The target was a TetR family transcriptional regulator from Gallaecimonas pentaromativorans. Its site was a mostly helical surface, with exposed leucines bordered by acidic and other polar side chains.

Target sequence: MKVTRAEAQANHERVLESASQLFRQWGFDGVSVNALMQSAGLTRGGFYGHFESKQQLVIQSLQLMLEENDLQWQLLAKQGLPSLVNYYLSPDHRDTPQQGCMLAALNADISRQQPAVKGLFNSGVSNLMTLLASCAPGGTEQEQKNNATVWLCILVGALSLSRAVADEQLAEYICQQAIGSILQSK

Starting minibinder, 63 residues: NKKVKTVISIIITLIYLIKALIKEKKKAKKGNTKKITRKIRILKRLLKRAIHQLKKLIKKMKQ

Predicted starting complex, target first:
């Protein structure tokens, strides 16, 4: 049976939402079209009714992930730098990549993508650097930007490493050292 | 507890933002609501996650 235009749009959004979570958990290559459509509650045969290609899906899901990520970081930044850093490197965030920051979950996957995907990511990284610079106490605008860049690298790197190690004590040590480094510096 | 205070503050902010966007959506011309609707959906997902996190923190405090 043919779906309405409104139902088709709602199904499209459900696929994007499912893709955003699955991609953060398994990477772009780790998610099959069949698994994605099942997760969205749709049939596999309907994929090409919603998307021209997996590449289109990746681009659209990335746009959704970046919008979500920007809002989540803005909420954290309003709480101040210490709260932001402790939240970002918390065990809850470490253990739930599918619901967390897409930078930590997907930066390596994105590095292997086409220029259009990298362009979207570039804009997202730039926005976060600006946001974190607004949290930097004192100094010139350039010093604030420099600090924010280092903090972003530390946050993303520590989260990524902590997810990859098997030893929970090592994961916690990595995160605590990163927290201390950022909060002791400013 | 600072973690609980942070999560509660996030929840309150999310509720305020969602209410404001719903009001804005009602004022918008038909056909101009797609971006507002997507933002509401995103914020609702973030709210759900924050509520879940708060429940876990409270359970942990009770043991």
């Amino acid at each position: 049976m043919k779906v309405t235009r409104a139902e088709a749009q709602a199904n499209h959004e459900r696929v994007l939402e499912s893709a955003s979570q699955l991609f953060r958990q398994w990477g772009f290559d780790g998610v099959s079209v069949n698994a994605l459509m099942q997760s969205a509650g749709l049939t596999r045969g309907g994929f090409y009714g919603h998307f021209e290609s997996k590449q289109q899906l990746v681009i659209q899901s990335l746009q959704l992930m970046l919008e979500e990520n920007d809002l989540q970081w803005q909420l954290l930044a309003k709480q101040g730098l210490p709260s932001l850093v402790n939240y970002y490197l918390s065990p809850d965030h470490r253990d739930t990549p599918q619901q967390g920051c897409m930078l930590a979950a997907l930066n390596a996957d994105i590095s292997r993508q086409q220029p259009a995907v990298k362009g979207l990511f570039n804009s997202g990284v730039s926005n976060l650097m600006t946001l974190l610079a607004s949290c930097a106490p004192g100094g010139t605008e350039q010093e604030q930007k420099n600090n924010a860049t280092v903090w972003l690298c530390i946050l993303v790197g520590a989260l990524s490493l902590s997810r990859a190690v098997a030893d929970e004590q090592l994961a916690e040590y990595i995160c605590q050292q990163a927290i201390g480094s950022i909060l002791q510096s400013k | 507890n600072k973690k609980v205070k942070t999560v509660i503050s996030i929840i309150i902010t999310l509720i305020y933002l969602i209410k404001a966007l719903i009001k804005e959506k009602k004022k918008a011309k038909k056909g101009n609501t797609k971006k507002i609707t997507r933002k509401i959906r995103i914020l609702k997902r973030l709210l759900k996650r924050a509520i879940h996190q708060l429940k876990k923190l409270i359970k942990k405090m009770k043991q």

All structures and binding effects described here were computed, and none was measured. In the starting model, the binder's first helix lay against target Leu75 and Gln79. Its second helix crossed target Leu64 and Leu71 and paired basic side chains with target Glu13, Glu17, Glu68 and Asp92. Each variant was built from, and compared with, the best design so far, called the working design.

The first variant had histidine in place of Ile10, which rested on target Gln79, and asparagine in place of Ile42, which sat among target Leu64, Glu67, Glu68 and Leu71. The predicted effect on binding was strongly detrimental. No reliable complex emerged, perhaps because both substitutions removed nonpolar surface from the interface.

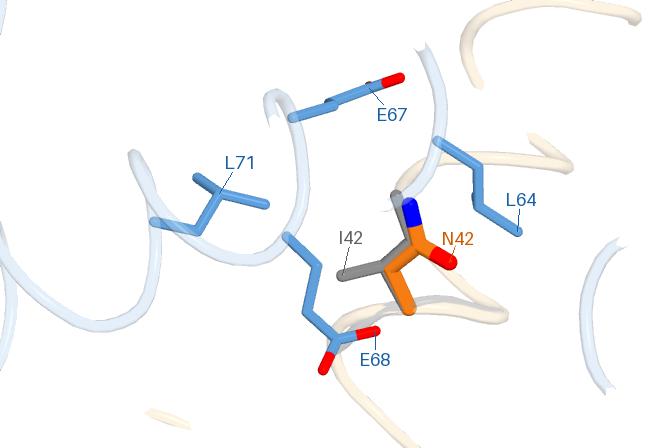
Asparagine (orange) in place of Ile42 (gray), overlaid on the earlier design's pose, with target Leu64, Glu67, Glu68 and Leu71 in blue. Here and below, any dashes link polar atoms that lie close in one sampled model; a bond that most other predictions lack is treated as absent in the text.

Next came alanine in place of Leu14, a first-helix residue touching target Leu75. This greatly strengthened predicted binding, and the variant became the working design. Alanine still touched Leu75, while binder Thr13 reached target Lys78, and binder Arg38 and Arg41 gained salt bridges to target Glu67 and Glu13, respectively. The smaller side chain probably let the helices settle better against the site.

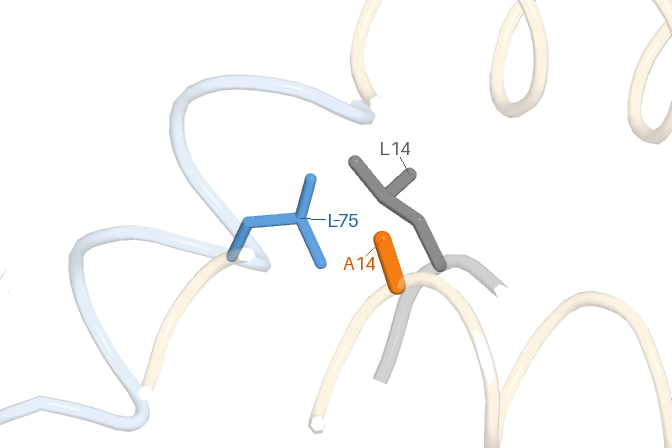
Alanine in place of Leu14, beside target Leu75.

Serine in place of Ala14, next to target Leu75, was combined with glutamate in place of Arg38, which paired with target Glu13 and Glu67. The computed effect on binding was strongly negative. Serine only grazed Leu75, and the new glutamate faced the like charge of Glu67. Repulsion was a plausible cause, although serine may have contributed.

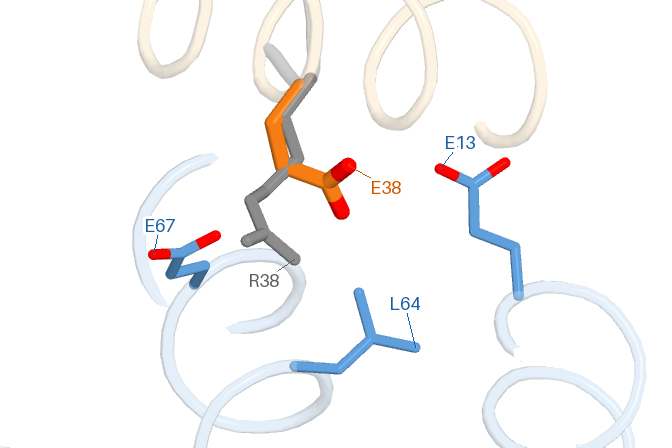
Glutamate in place of Arg38, with target Glu13, Leu64 and Glu67.

Another variant put lysine in place of Ile10, by then touching target Gln79 and Tyr87, and tyrosine in place of Lys39, which leaned on target Leu71. With these, the binder was predicted to bind far more loosely. It could not be placed with confidence, so no contacts explained the loss.

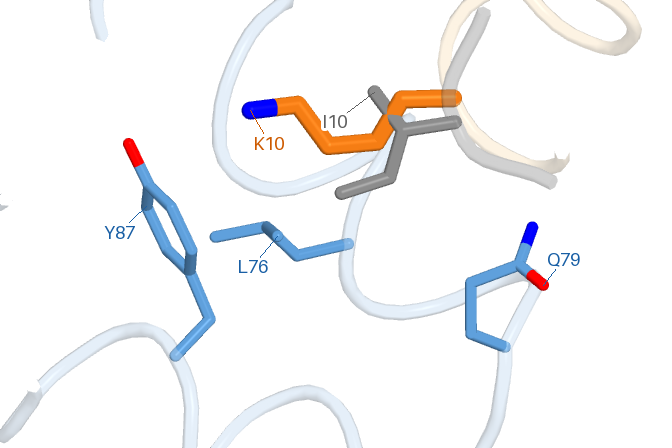
Lysine in place of Ile10, with target Leu76, Gln79 and Tyr87.

Histidine in place of Arg38 came with aspartate in place of Arg45. The former arginine had paired with target Glu13 and Glu67, the latter with target Glu17 and Glu68. The modelled effect on binding was severely detrimental. Histidine hydrogen-bonded to Glu67, while aspartate sat near Glu68. This acidic patch probably needed positive partners.

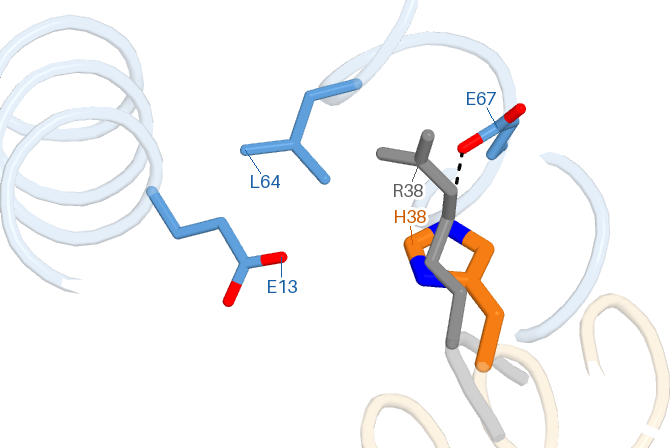
Histidine in place of Arg38, with target Glu13, Leu64 and Glu67.

Threonine was tried in place of Leu46, which nestled among target Glu68, Leu71, Gln72 and Leu75. It sharply weakened predicted binding. Threonine merely brushed Gln72 and Leu75, and binder Ala14, Ile42 and Leu43 each lost packing, despite gains toward the ends of the interface. A short, polar side chain apparently could not fill this central spot.

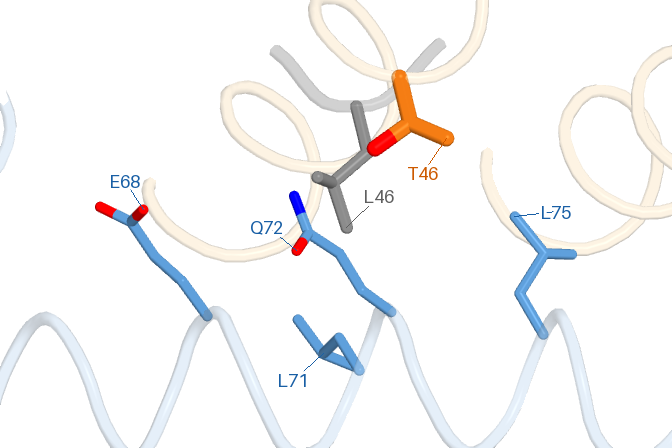
Threonine in place of Leu46, with target Glu68, Leu71, Gln72 and Leu75.

Arginine in place of Leu17, which scarcely reached target Leu75, accompanied phenylalanine in place of Leu43, which lay on target Leu71. The predicted effect on binding was roughly neutral, and neither was kept. Arginine hydrogen-bonded to target Gln74 and phenylalanine covered Leu71 and Leu75, but binder Arg41 lost its salt bridge to target Glu17, possibly offsetting those gains.

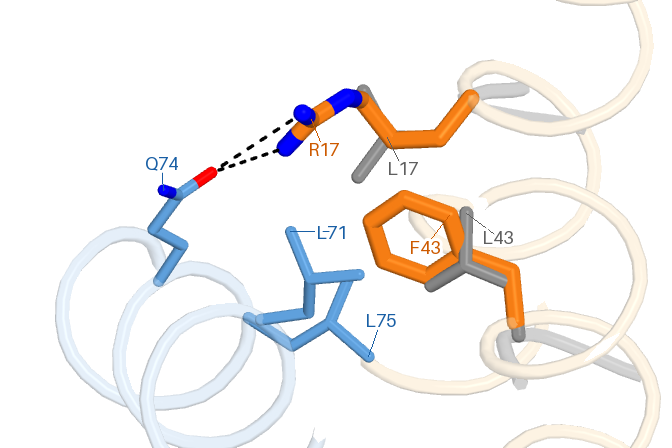
Phenylalanine in place of Leu43 and arginine in place of Leu17, with target Leu71, Gln74 and Leu75.

Glutamine in place of Leu43, on target Leu71, was paired with tyrosine in place of Arg49, which engaged target Glu68 and Gln99 while lying near target Arg24. The resulting binder was expected to hold the target much more loosely. Its position was too uncertain to reveal contacts, though lost nonpolar packing or lost charge pairing could have mattered.

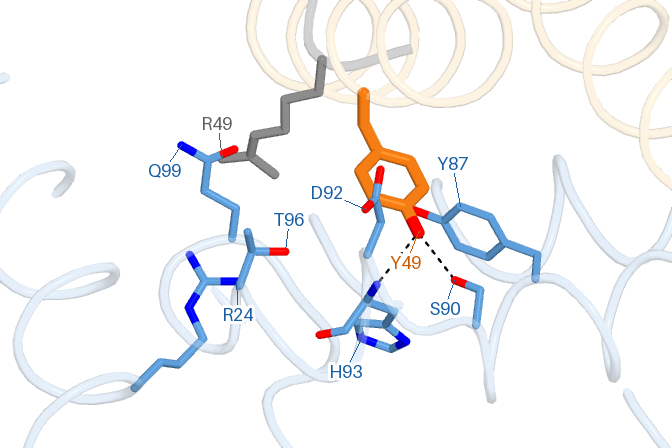
Tyrosine in place of Arg49, with nearby target residues including Arg24, Tyr87, Asp92 and Gln99.

Leucine then went in place of Ser9, which hydrogen-bonded to target Gln79. The computed effect on binding was detrimental. Leucine rested against Gln79 but could not supply that bond, a likely part of the cost. Binder Ile10 also left Gln79, and binder Arg41 and Lys56 lost salt bridges to target Glu17 and Asp92.

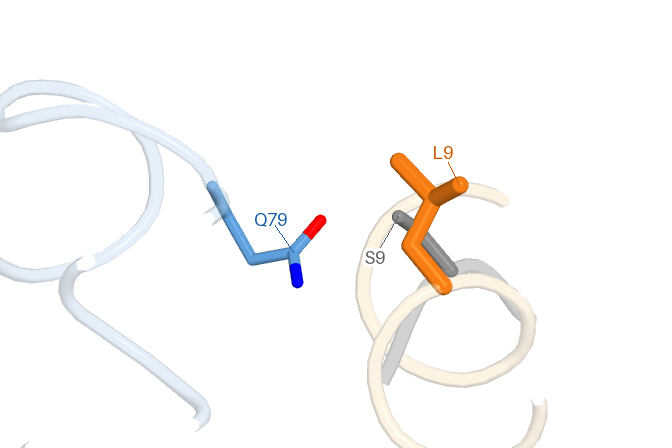
Leucine in place of Ser9, beside target Gln79.

The next variant had tryptophan in place of Leu17, at the fringe of target Leu75, and leucine in place of Gln53, which touched and hydrogen-bonded to target Tyr87. The pair strengthened predicted binding and joined Ala14 in the working design. Tryptophan spread over target Gln74, Leu75 and Lys78, while binder Thr13 let go of Lys78. Leucine lay against target Tyr87 and Asp92. Broader packing probably helped, but neither substitution was tested alone.

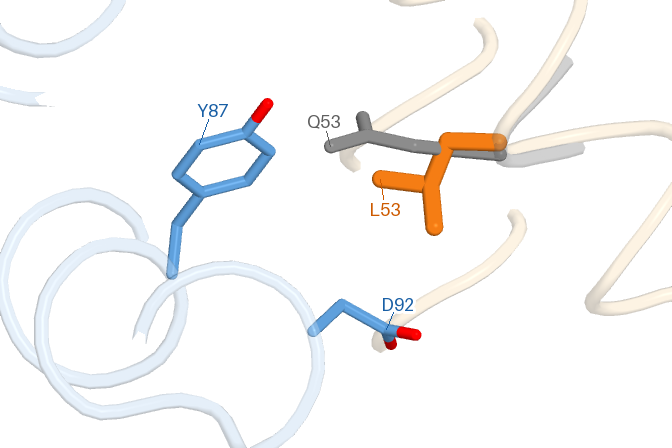
Leucine in place of Gln53, with target Tyr87 and Asp92.

Leucine in place of Lys2, which had no lasting target contact, came with valine in place of Ile10, on target Gln79 and Tyr87. The binder was predicted to bind about as before, and the working design stood. Position 2 remained unengaged, while valine touched target Leu75 and Gln79, apparently an even trade.

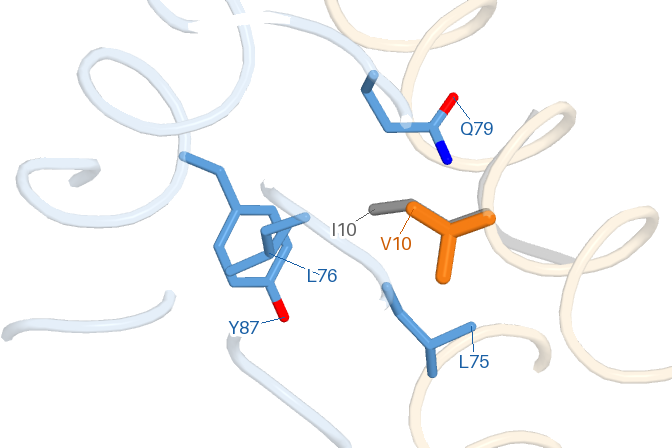
Valine in place of Ile10, with target Leu75, Leu76, Gln79 and Tyr87.

Phenylalanine was put in place of Trp17, which covered target Gln74, Leu75 and Lys78. The modelled effect on binding was about neutral, so tryptophan stayed. Phenylalanine reached the same residues and binder Thr13 regained Lys78, suggesting that either aromatic side chain could serve.

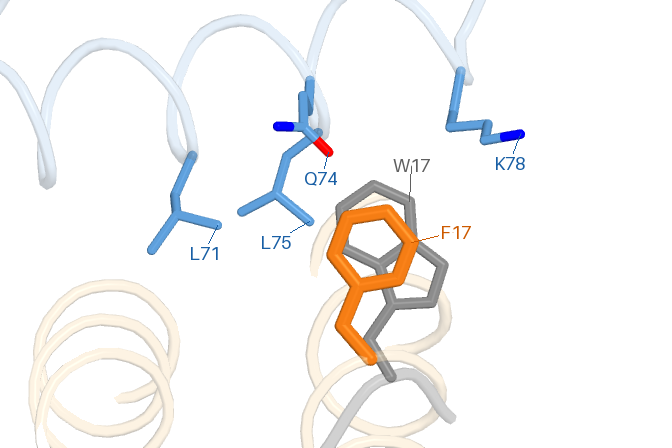
Phenylalanine in place of Trp17, with target Leu71, Gln74, Leu75 and Lys78.

Alanine in place of Thr13, which touched target Leu75 and hydrogen-bonded to Gln79, was joined by arginine in place of Leu46, amid target Glu68, Leu71, Gln72 and Leu75. Together they greatly weakened predicted binding. Alanine made only glancing contact, arginine hydrogen-bonded to target Gln72 and the Gln99 backbone, and binder Ser9 lost its bond to Gln79. The new polar contacts seemingly could not replace the lost packing.

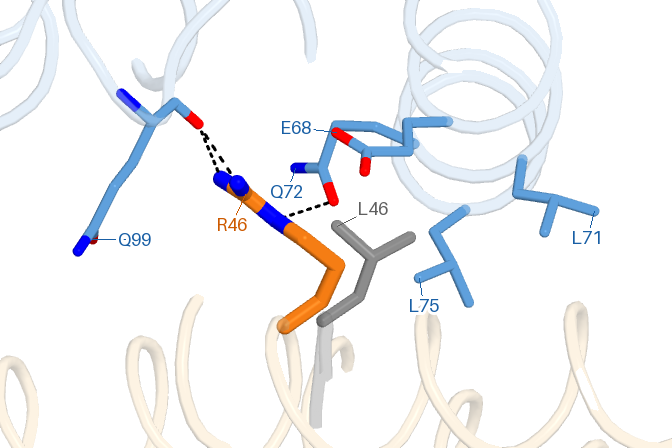
Arginine in place of Leu46, with target Glu68, Leu71, Gln72, Leu75 and Gln99.

Isoleucine in place of Ala14 and arginine in place of Leu43 changed residues resting on target Leu75 and Leu71, respectively. The expected effect on binding was strongly negative. No dependable arrangement was found, leaving renewed bulk at position 14 and a charge against Leu71 as possible causes.

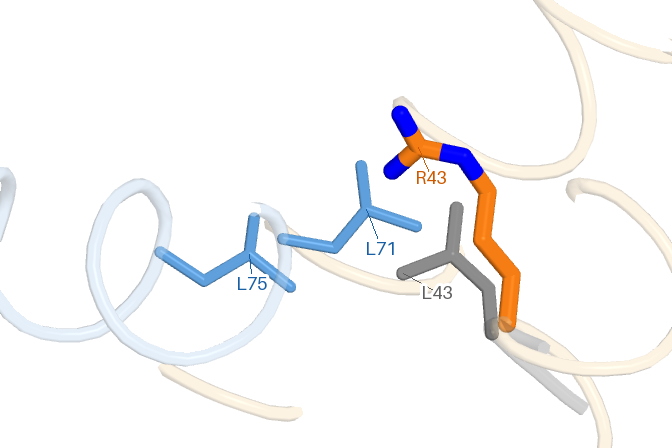
Arginine in place of Leu43, with target Leu71 and Leu75.

Lysine went in place of Arg45, the partner of target Glu17 and Glu68, and isoleucine in place of Leu46, on target Glu68, Leu71, Gln72 and Leu75. This binder was computed to bind much as before and was not adopted. Lysine kept the salt bridges, and isoleucine still met Leu71, Gln72 and Leu75. Preserving charge and nonpolar bulk appeared sufficient.

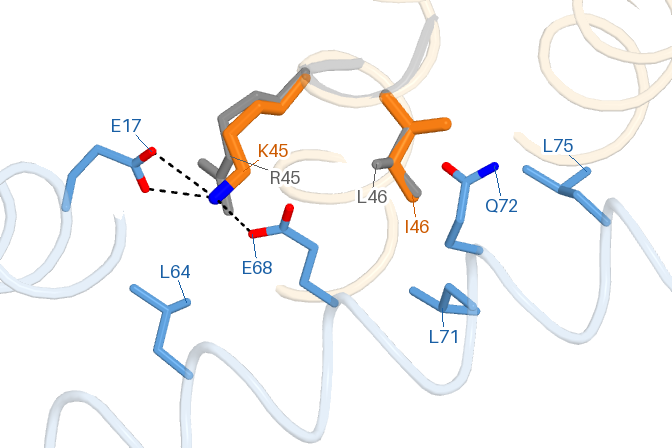
Isoleucine in place of Leu46 and lysine in place of Arg45, with target Glu17, Glu68, Leu71, Gln72 and Leu75.

Phenylalanine was tried in place of Thr13, which contacted target Leu75 and Gln79. The predicted effect on binding was essentially neutral, and threonine stayed. The ring lay on target Leu75 and Lys78, perhaps making up for the lost hydrogen bond to Gln79.

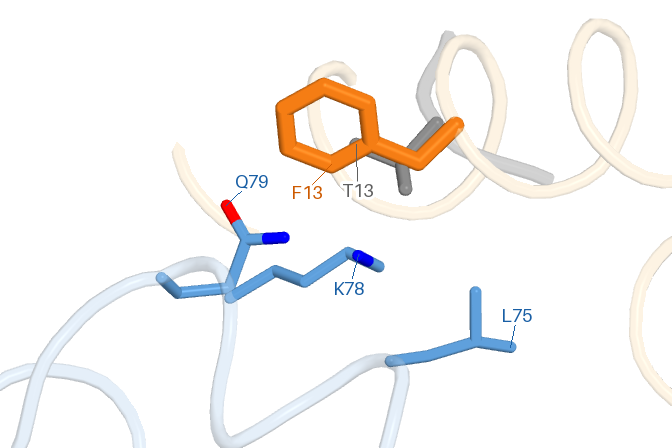
Phenylalanine in place of Thr13, with target Leu75, Lys78 and Gln79.

Asparagine went in place of both Arg41, paired with target Glu13, and Arg49, which engaged target Glu68 and Gln99. The substitutions left predicted binding about unchanged and were not kept. Binder Asn41 made no consistent contact, Asn49 still touched Gln99, and binder Leu46 slipped off target Leu75. The lost salt bridges seemed dispensable, possibly because repulsion from target Arg24 also disappeared.

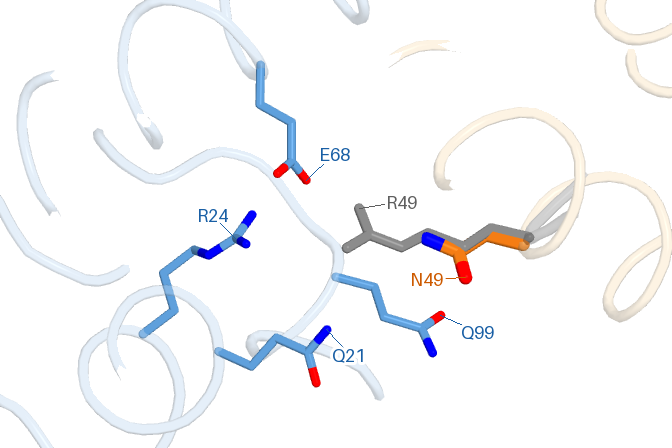
Asparagine in place of Arg49, with target Gln21, Arg24, Glu68 and Gln99.

The best design overall carried alanine in place of Leu14, tryptophan in place of Leu17 and leucine in place of Gln53. Its interface was modelled with confidence, and its predicted binding was far better than at the start.

Final sequence: NKKVKTVISIIITAIYWIKALIKEKKKAKKGNTKKITRKIRILKRLLKRAIHLLKKLIKKMKQ

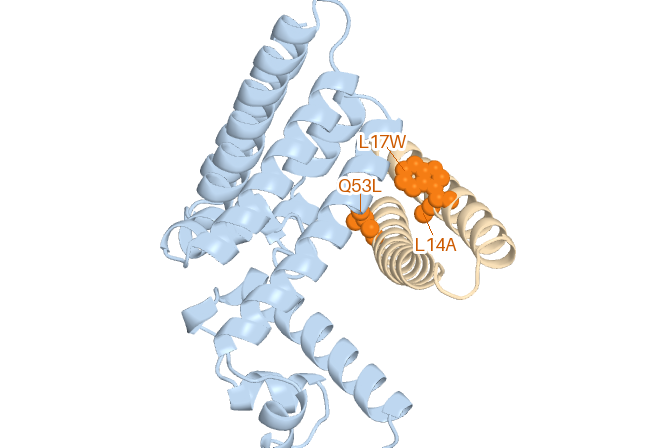
The final complex, with the target pale blue, the binder pale orange and the side chains that differed from the start as orange spheres.

The predictions favored a nonpolar center, with binder positions 42, 43 and 46 covering target Leu64, Leu71 and Leu75. Leucine or isoleucine suited position 46, and leucine or phenylalanine position 43. They also favored a small alanine at 14, and an aromatic residue at 17 together with leucine at 53. Around that center, they preferred positive side chains at 38 and 45 facing the target's glutamates, a hydrogen-bonding serine at 9, and isoleucine or valine at 10. Positions 2, 41 and 49 tolerated some change, and 13 accepted a ring. The clearest things to avoid were a short polar residue at 46 and leucine at 9 or 14. Acidic residues at 38 or 45, arginine at 46, and polar or charged residues at 10, 42 or 43 also looked unfavorable, although that evidence came only from paired substitutions.